Swapping side chains in a minibinder against a YdhG-like protein

The target was a YdhG-like domain-containing protein.

Target sequence: MNKESVAKTIDEYIARFPDEIAIRLQKVRETIRGVAPDAEEGISYQIPVFKLHGPMVYFAGYRTHIGFYPTSSGIERFKEELSEFKIGRGTVRFPLNKEIPYDLIARITAFRYAENIAKKKQ

Starting binder sequence: DEENYDFEKMTEEEFKRLFEELQQRIYELLRDPNYSEAELDRAEDLAIEAFDQLFLLLARQEAAQ

All structures and outcomes here were computed predictions, untested by experiment.

Step 1. In the binder, arginine 31 went to threonine, tyrosine 35 to aspartate and phenylalanine 51 to glutamine. Arg31 had no lasting contact, Tyr35 rested on target Arg63, and Phe51 nestled among target Tyr45, Ile47, Tyr58 and Tyr69. The swaps hurt predicted binding, so the starting design remained the incumbent, the best so far. Asp35 lost contact and Gln51 kept only target Tyr69, suggesting that a polar amide suited this hydrophobic patch poorly.

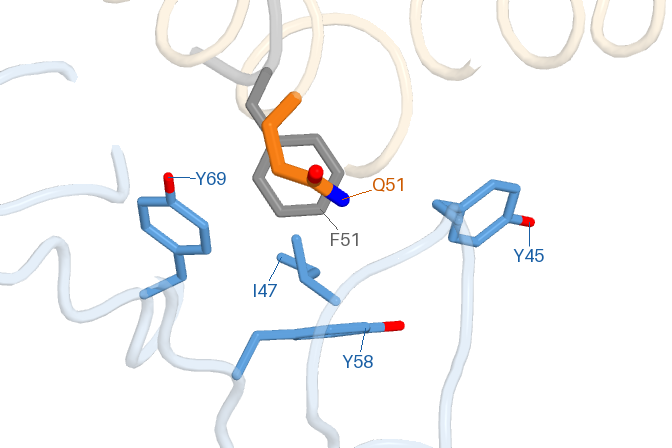
Phenylalanine 51 (gray) to glutamine (orange), with target Tyr45, Ile47, Tyr58 and Tyr69 in blue. These views use one predicted model apiece and draw its polar contacts as dashes; the text follows the consensus of the predictions, so the two can differ.

Step 2. Binder glutamate 20, lying against target Tyr45 and Gln46 from the first helix, went to serine. With this swap, predicted binding stayed about the same, and the incumbent was kept. Serine touched only Gln46, so the reach to Tyr45 seemed dispensable.

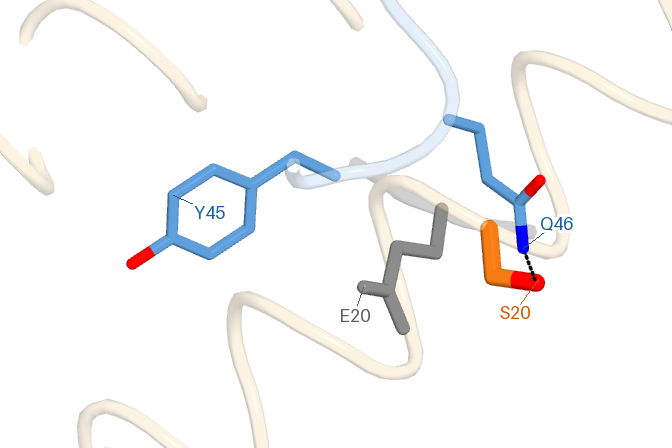
Glutamate 20 to serine, beside target Tyr45 and Gln46.

Step 3. On the binder's second helix, glutamate 44 went to leucine and leucine 56 to aspartate. Glu44 had touched target Tyr62 and hydrogen-bonded to the Arg63 backbone, while Leu56 leaned on target Arg89. Computationally, the variant bound far less favorably than the incumbent. It could not be placed reliably on the target. Leucine's side chain cannot hydrogen-bond, a plausible cause, though Asp56 may have contributed.

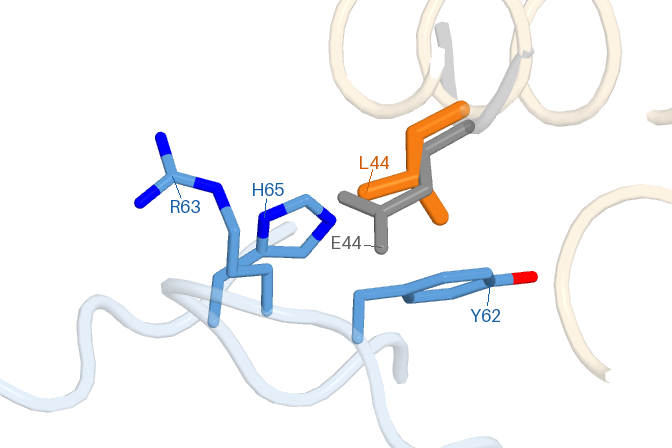
Glutamate 44 to leucine, overlaid on the earlier pose, with target Tyr62, Arg63 and His65.

Step 4. Binder lysine 16, which met target Tyr45 from the first helix, went to alanine. Put simply, the binder was predicted to stick more tightly, and it became the incumbent. Ala16 still touched that ring. The contacts did not explain the gain, but alanine favors helices and has no flexible chain to immobilize on binding.

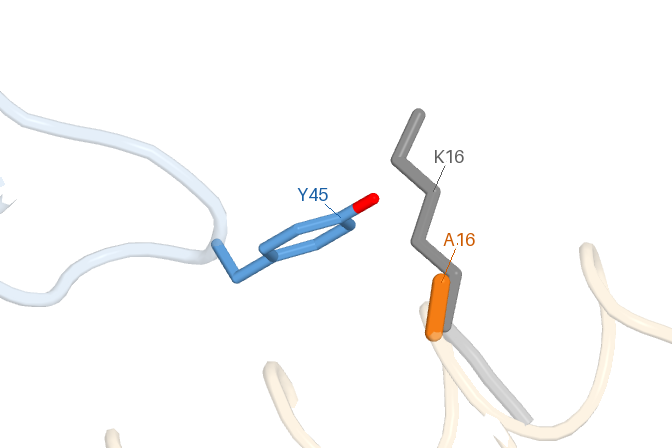
Lysine 16 to alanine, beside target Tyr45.

Step 5. Binder glutamate 20 went to threonine and alanine 59 to glutamate. Glu20 had contacted target Tyr45 and Gln46, and Ala59 grazed target Ser72. Carrying both, the binder was expected to attach less firmly, and they were dropped. Thr20 kept only Gln46, while Glu59 gained hydrogen bonds to Ser72. That trade did not reveal which swap was costly.

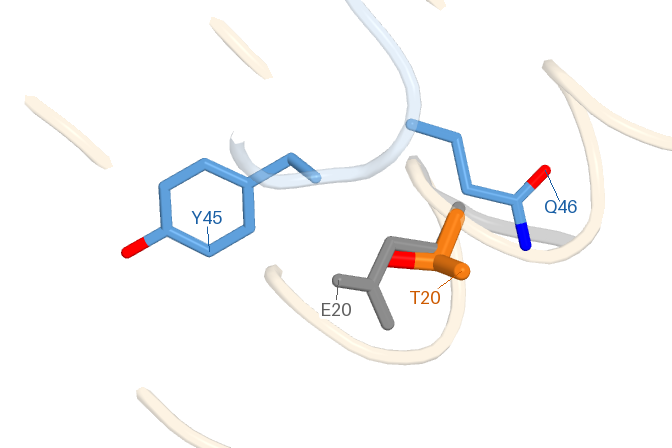
Glutamate 20 to threonine, beside target Tyr45 and Gln46.

Step 6. Binder isoleucine 26, set against target Tyr62 from the first helix, went to valine. The swap hurt modelled binding and was discarded. Val26 still reached Tyr62, and binder Gln23 now lay against it too. Valine is a carbon shorter and perhaps filled the space less snugly.

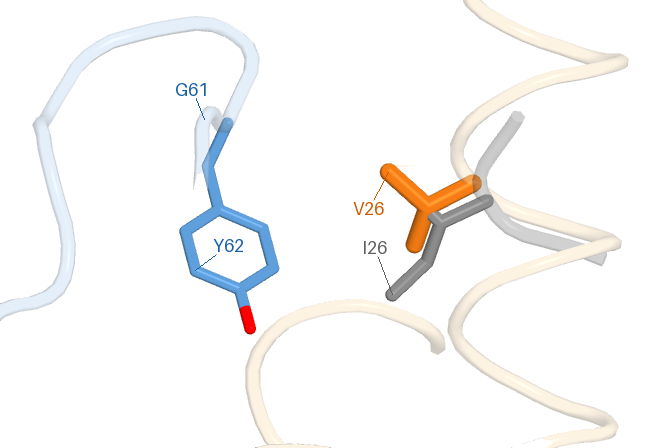
Isoleucine 26 to valine, near target Gly61 and Tyr62.

Step 7. Binder phenylalanine 19 went to leucine, leucine 30 to tryptophan and leucine 54 to tyrosine. Phe19 and Leu54 had touched target Tyr45, Phe19 also Ile47, and Leu30 only target Phe17. Computationally, this variant bound more favorably than the incumbent and replaced it. Trp30 spread across target Phe17, Pro18, Ile21, Tyr62 and Arg63. Leu19 kept only Tyr45, to which Tyr54 added a hydrogen bond. The broad indole ring and the new bond were both plausible contributors, but neither was tested alone.

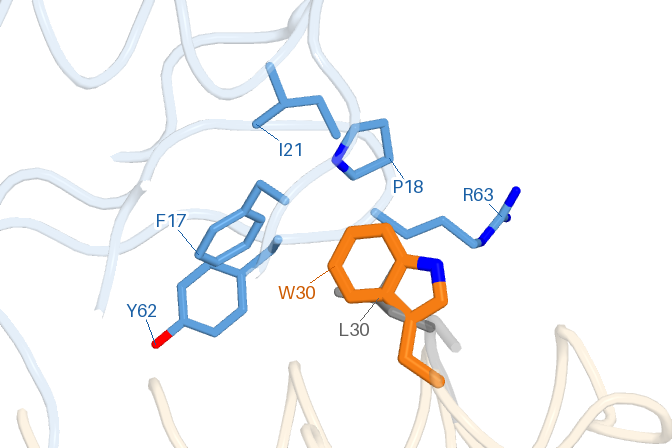
Leucine 30 to tryptophan, among target Phe17, Pro18, Ile21, Tyr62 and Arg63.

Step 8. Binder glutamine 23 went to lysine. From the first helix, it had touched target Gln46 and Ile47 and hydrogen-bonded to Tyr62. In short, the binder was predicted to stick far less tightly, and the incumbent stood. Lys23 kept only Gln46, and binder Glu20, Ile26 and Tyr27 lost contacts too. A longer, charged side chain probably could not fit where the neutral amide had.

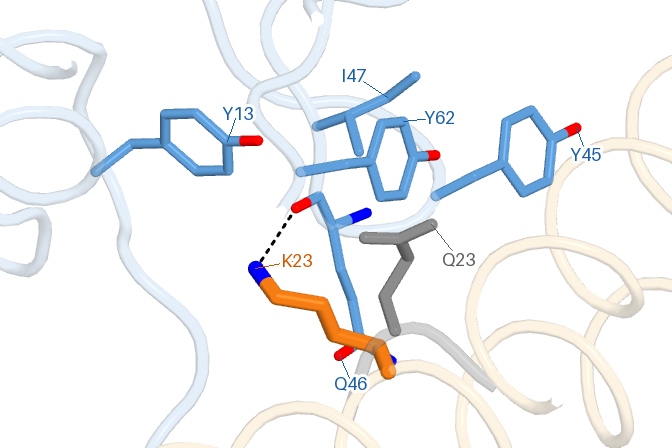
Glutamine 23 to lysine, near target Gln46, Ile47 and Tyr62.

Step 9. Binder leucine 19 went back to phenylalanine, and glutamate 44 to tyrosine. Leu19 had touched target Tyr45, while Glu44 lay along target Tyr62 and Arg63, bonding to the latter's backbone. Carrying these swaps, the binder was expected to attach much less firmly, so neither was kept. No dependable pose emerged. Since earlier designs had accommodated Phe19, the likelier cause was trading the bonded carboxylate for a bulky ring.

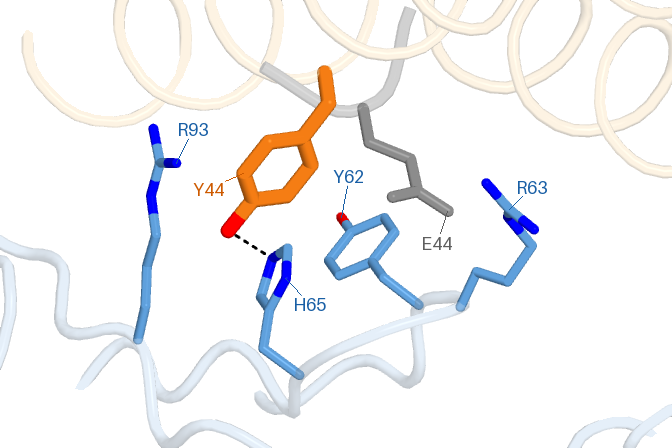
Glutamate 44 to tyrosine, near target Tyr62, Arg63, His65 and Arg93.

Step 10. Binder glutamate 20 went to aspartate, arginine 31 to lysine and aspartate 41 to glutamate. Glu20 had touched target Tyr45 and Gln46, Arg31 had no regular partner, and Asp41 formed a salt bridge with target Arg63. The swaps hurt predicted binding and were dropped. Asp20 kept only its backbone's hydrogen bond to Gln46, and Glu41 lost the bridge. Every charge was preserved, so side-chain geometry probably mattered.

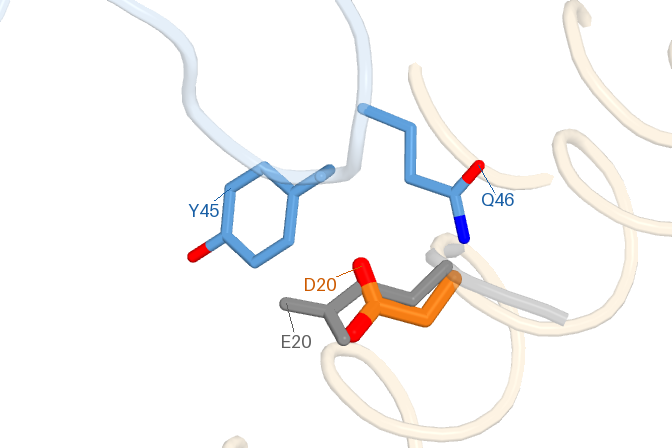
Glutamate 20 to aspartate, beside target Tyr45 and Gln46.

Step 11. On the binder's second helix, aspartate 52 went to asparagine and alanine 59 to glutamate. Asp52 had sat against the target loop from Gly88 to Thr91, hydrogen-bonding to its backbone and the Thr91 side chain, while Ala59 skimmed target Ser72. With both introduced, predicted binding improved, giving a new incumbent. Asn52 preserved those bonds, and Glu59 formed a salt bridge with target Arg89. The bridge may have helped, but Glu59 had also featured in the setback of step 5, so any benefit could have depended on context.

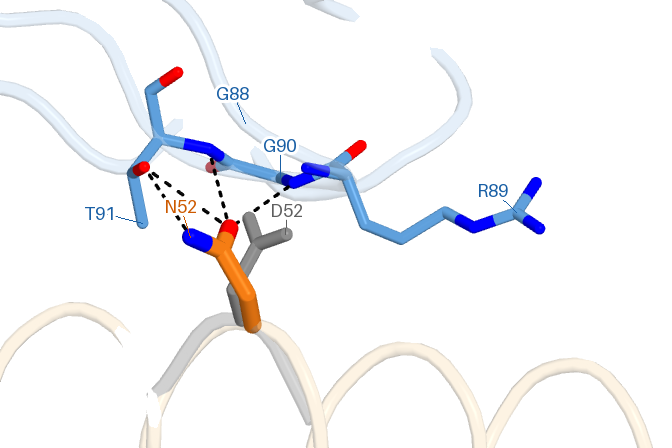
Aspartate 52 to asparagine, against target Gly88, Arg89, Gly90 and Thr91.

Step 12. Binder leucine 19, resting on target Tyr45, went to proline. Computationally, the variant bound far less favorably than the incumbent. Pro19 still touched Tyr45, but binder Ala16 no longer did, and the Glu20 backbone lost its bond to target Gln46. Proline lacks the amide hydrogen that a helix relies on, and it probably distorted this stretch.

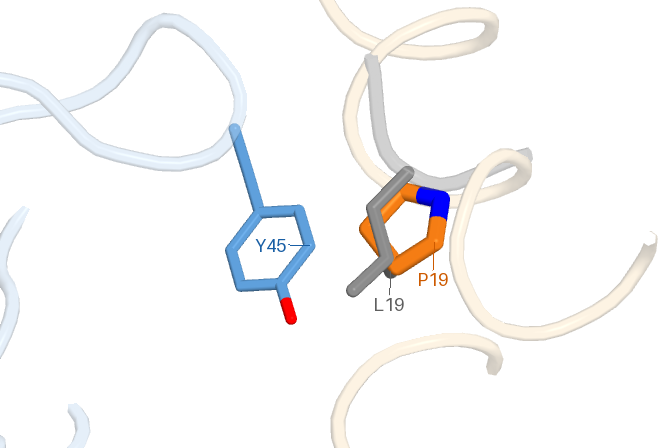
Leucine 19 to proline, beside target Tyr45.

Step 13. Binder glutamine 23 went to asparagine and glutamine 61 to glutamate. Gln23 had engaged target Gln46, Ile47 and Tyr62, whereas Gln61 had no persistent contact. Put simply, the modelled binder stuck far less tightly, and the incumbent stayed. Asn23 hydrogen-bonded to the target's Tyr45 backbone instead of Tyr62, and Glu61 remained unengaged. Alongside step 8, this suggested that reaching Tyr62 took an amide of glutamine's length.

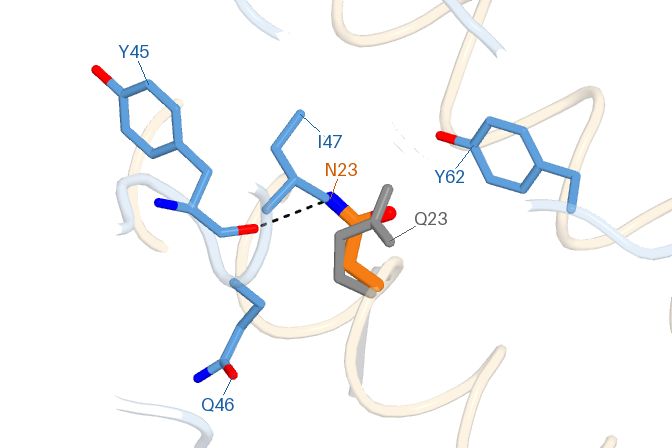
Glutamine 23 to asparagine, near target Tyr45, Gln46, Ile47 and Tyr62.

Step 14. Binder aspartate 41 and glutamate 59, salt-bridged to target Arg63 and Arg89 respectively, each went to alanine. Carrying both alanines, the binder was expected to attach less firmly, and it was set aside. Both bridges vanished, and binder Glu37 and Glu44 lay less closely against Arg63. Charge pairing likely mattered, although each bridge's share was unresolved.

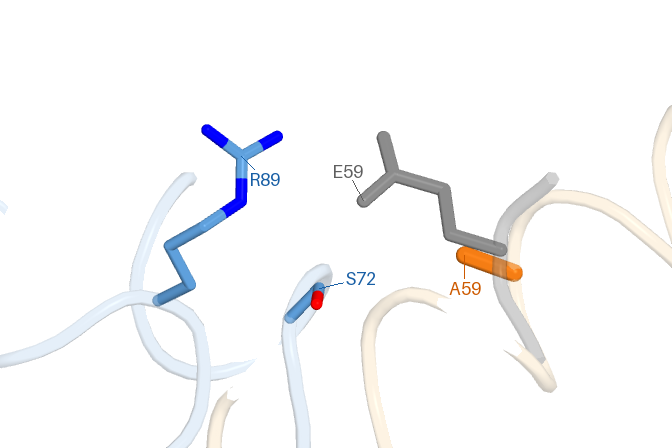
Glutamate 59 to alanine, near target Ser72 and Arg89.

Step 15. Binder threonine 11 went to asparagine, and glutamine 24 and glutamate 28 each to leucine. Thr11, in a loop, had no stable contact, while Gln24 brushed target Met1, Val6 and Gln46, and Glu28 only Met1. The swaps were neutral for predicted binding and were not kept. None of the new residues held a contact, so the leucines apparently found nothing to bury against.

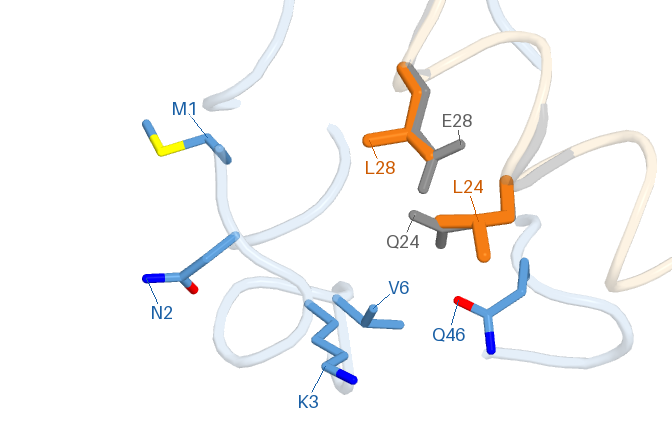
Glutamine 24 and glutamate 28 to leucine, near target Met1, Val6 and Gln46.

Step 16. Binder glutamate 14 went to aspartate and phenylalanine 51 to methionine. Glu14 had no settled partner, and Phe51 touched target Tyr45, Ile47 and Tyr69. With these introduced, modelled binding stayed about level, leaving the incumbent in place. Met51 met target Tyr45, Tyr58, Tyr69 and Thr91. Set beside the glutamine of step 1, this suggested that being hydrophobic mattered more here than being aromatic.

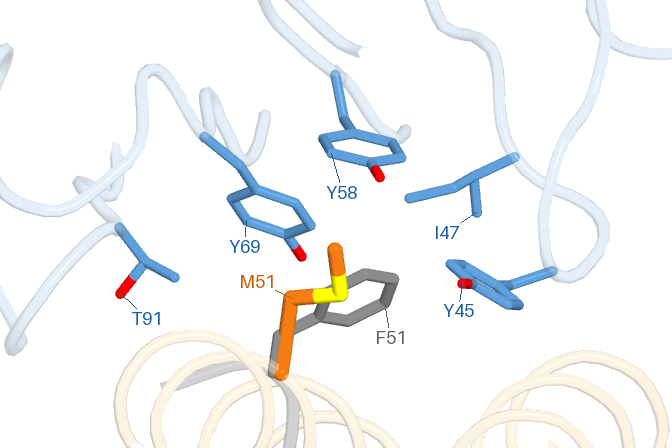
Phenylalanine 51 to methionine, among target Tyr45, Ile47, Tyr58, Tyr69 and Thr91.

Step 17. Binder glutamate 28 went to leucine, tyrosine 35 to phenylalanine and leucine 56 to alanine. The first two had grazed target Met1 and Arg63 respectively, and Leu56 leaned on target Arg89. Computationally, the variant bound comparably to the incumbent, which stayed. Leu28 made no lasting contact, Phe35 still grazed Arg63, and Ala56 still reached Arg89, so bulk at position 56 seemed unnecessary.

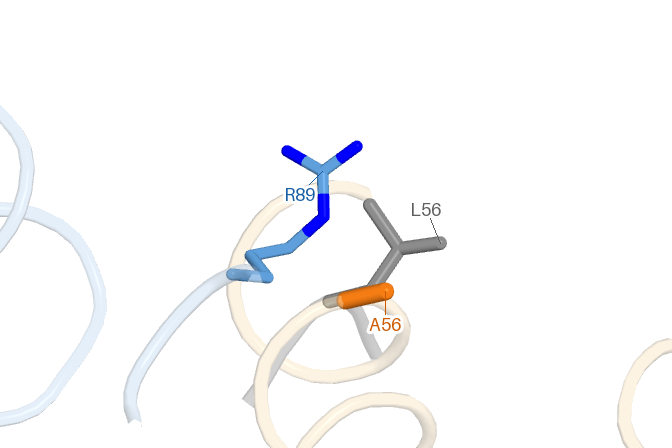
Leucine 56 to alanine, beside target Arg89.

Step 18. Binder glutamate 20 went to threonine and glutamate 37 to proline. Glu20 had contacted target Tyr45 and Gln46, and Glu37 was salt-bridged to target Arg63. In short, the binder was predicted to stick much as before, and the incumbent remained. Thr20 touched only Gln46, and Pro37 touched Arg63 without the bridge. Proline was probably tolerated because it sat near the start of the second helix, where its missing amide hydrogen costs little.

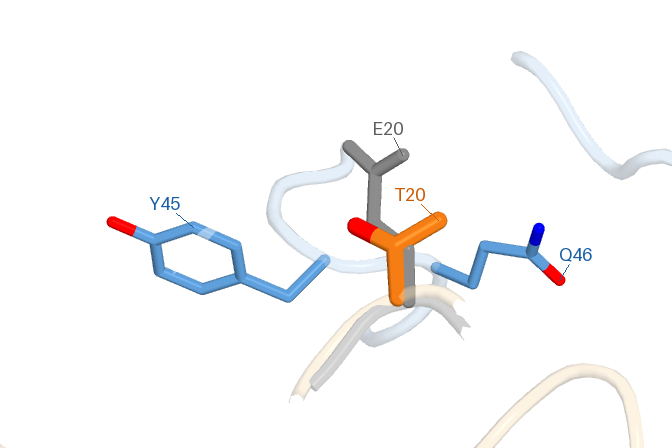
Glutamate 20 to threonine, with target Tyr45 and Gln46.

Step 19. Binder glutamine 24, in glancing contact with target Met1, Val6 and Gln46, went to leucine alone. Carrying it, the binder was expected to attach about as firmly, and the swap was not adopted. Leu24 settled against Gln46, while the binder's Glu20 backbone lost its bond to that residue, perhaps an even trade.

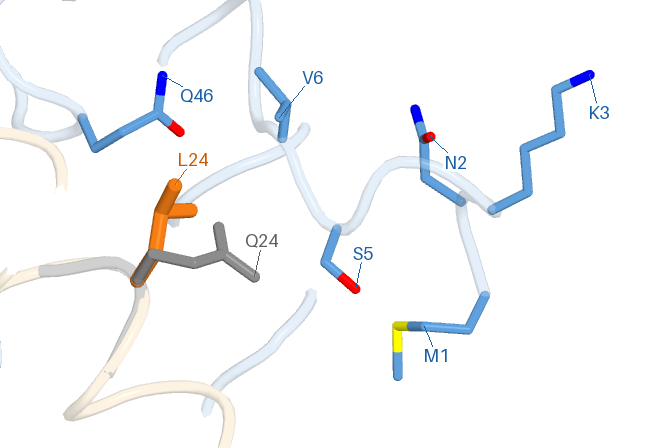
Glutamine 24 to leucine, near target Met1, Ser5, Val6 and Gln46.

The best design overall was the incumbent from step 11, with a confidently modelled interface and far better predicted binding than the start. It carried lysine 16 to alanine, phenylalanine 19 to leucine, leucine 30 to tryptophan, aspartate 52 to asparagine, leucine 54 to tyrosine and alanine 59 to glutamate.

Final binder sequence: DEENYDFEKMTEEEFARLLEELQQRIYELWRDPNYSEAELDRAEDLAIEAFNQYFLLLERQEAAQ

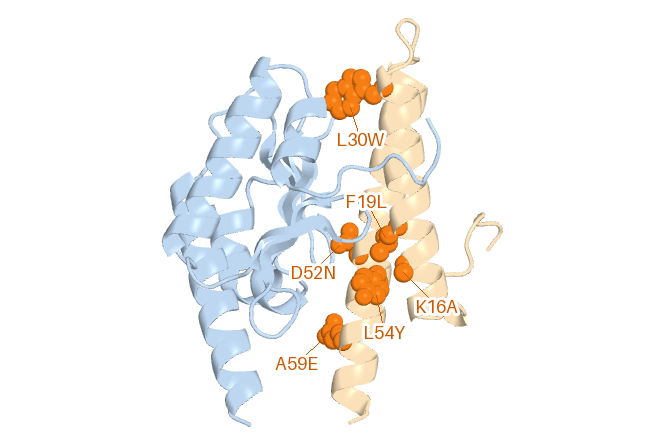
The final complex, with the target pale blue, the binder pale orange and side chains differing from the start as orange spheres.

The predictions favored a binder that covered the target's aromatic residues. Around target Tyr45, that meant a small Ala16, a nonpolar Leu19, a hydrogen-bonding Tyr54 and a hydrophobic phenylalanine or methionine at position 51. Around target Tyr62, it meant the long amide of Gln23, isoleucine over valine at 26, and a broad Trp30 that also covered target Phe17.

They also favored well-placed polar groups on the binder's second helix: Asp41 and Glu44 for target Arg63, Asn52 for the loop ending at target Thr91, and Glu59 for target Arg89. Of the adopted swaps, only Ala16 was tested alone. Binder Asp45, Ile48 and Phe55 also lined the interface but were never varied.

Binder positions 24, 28, 37 and 56 tolerated some change without predicted gain. The predictions disfavored proline within the first helix and lysine at 23 and, judging from combined swaps, shortening Gln23, replacing Asp41 or Glu44, or making position 51 polar.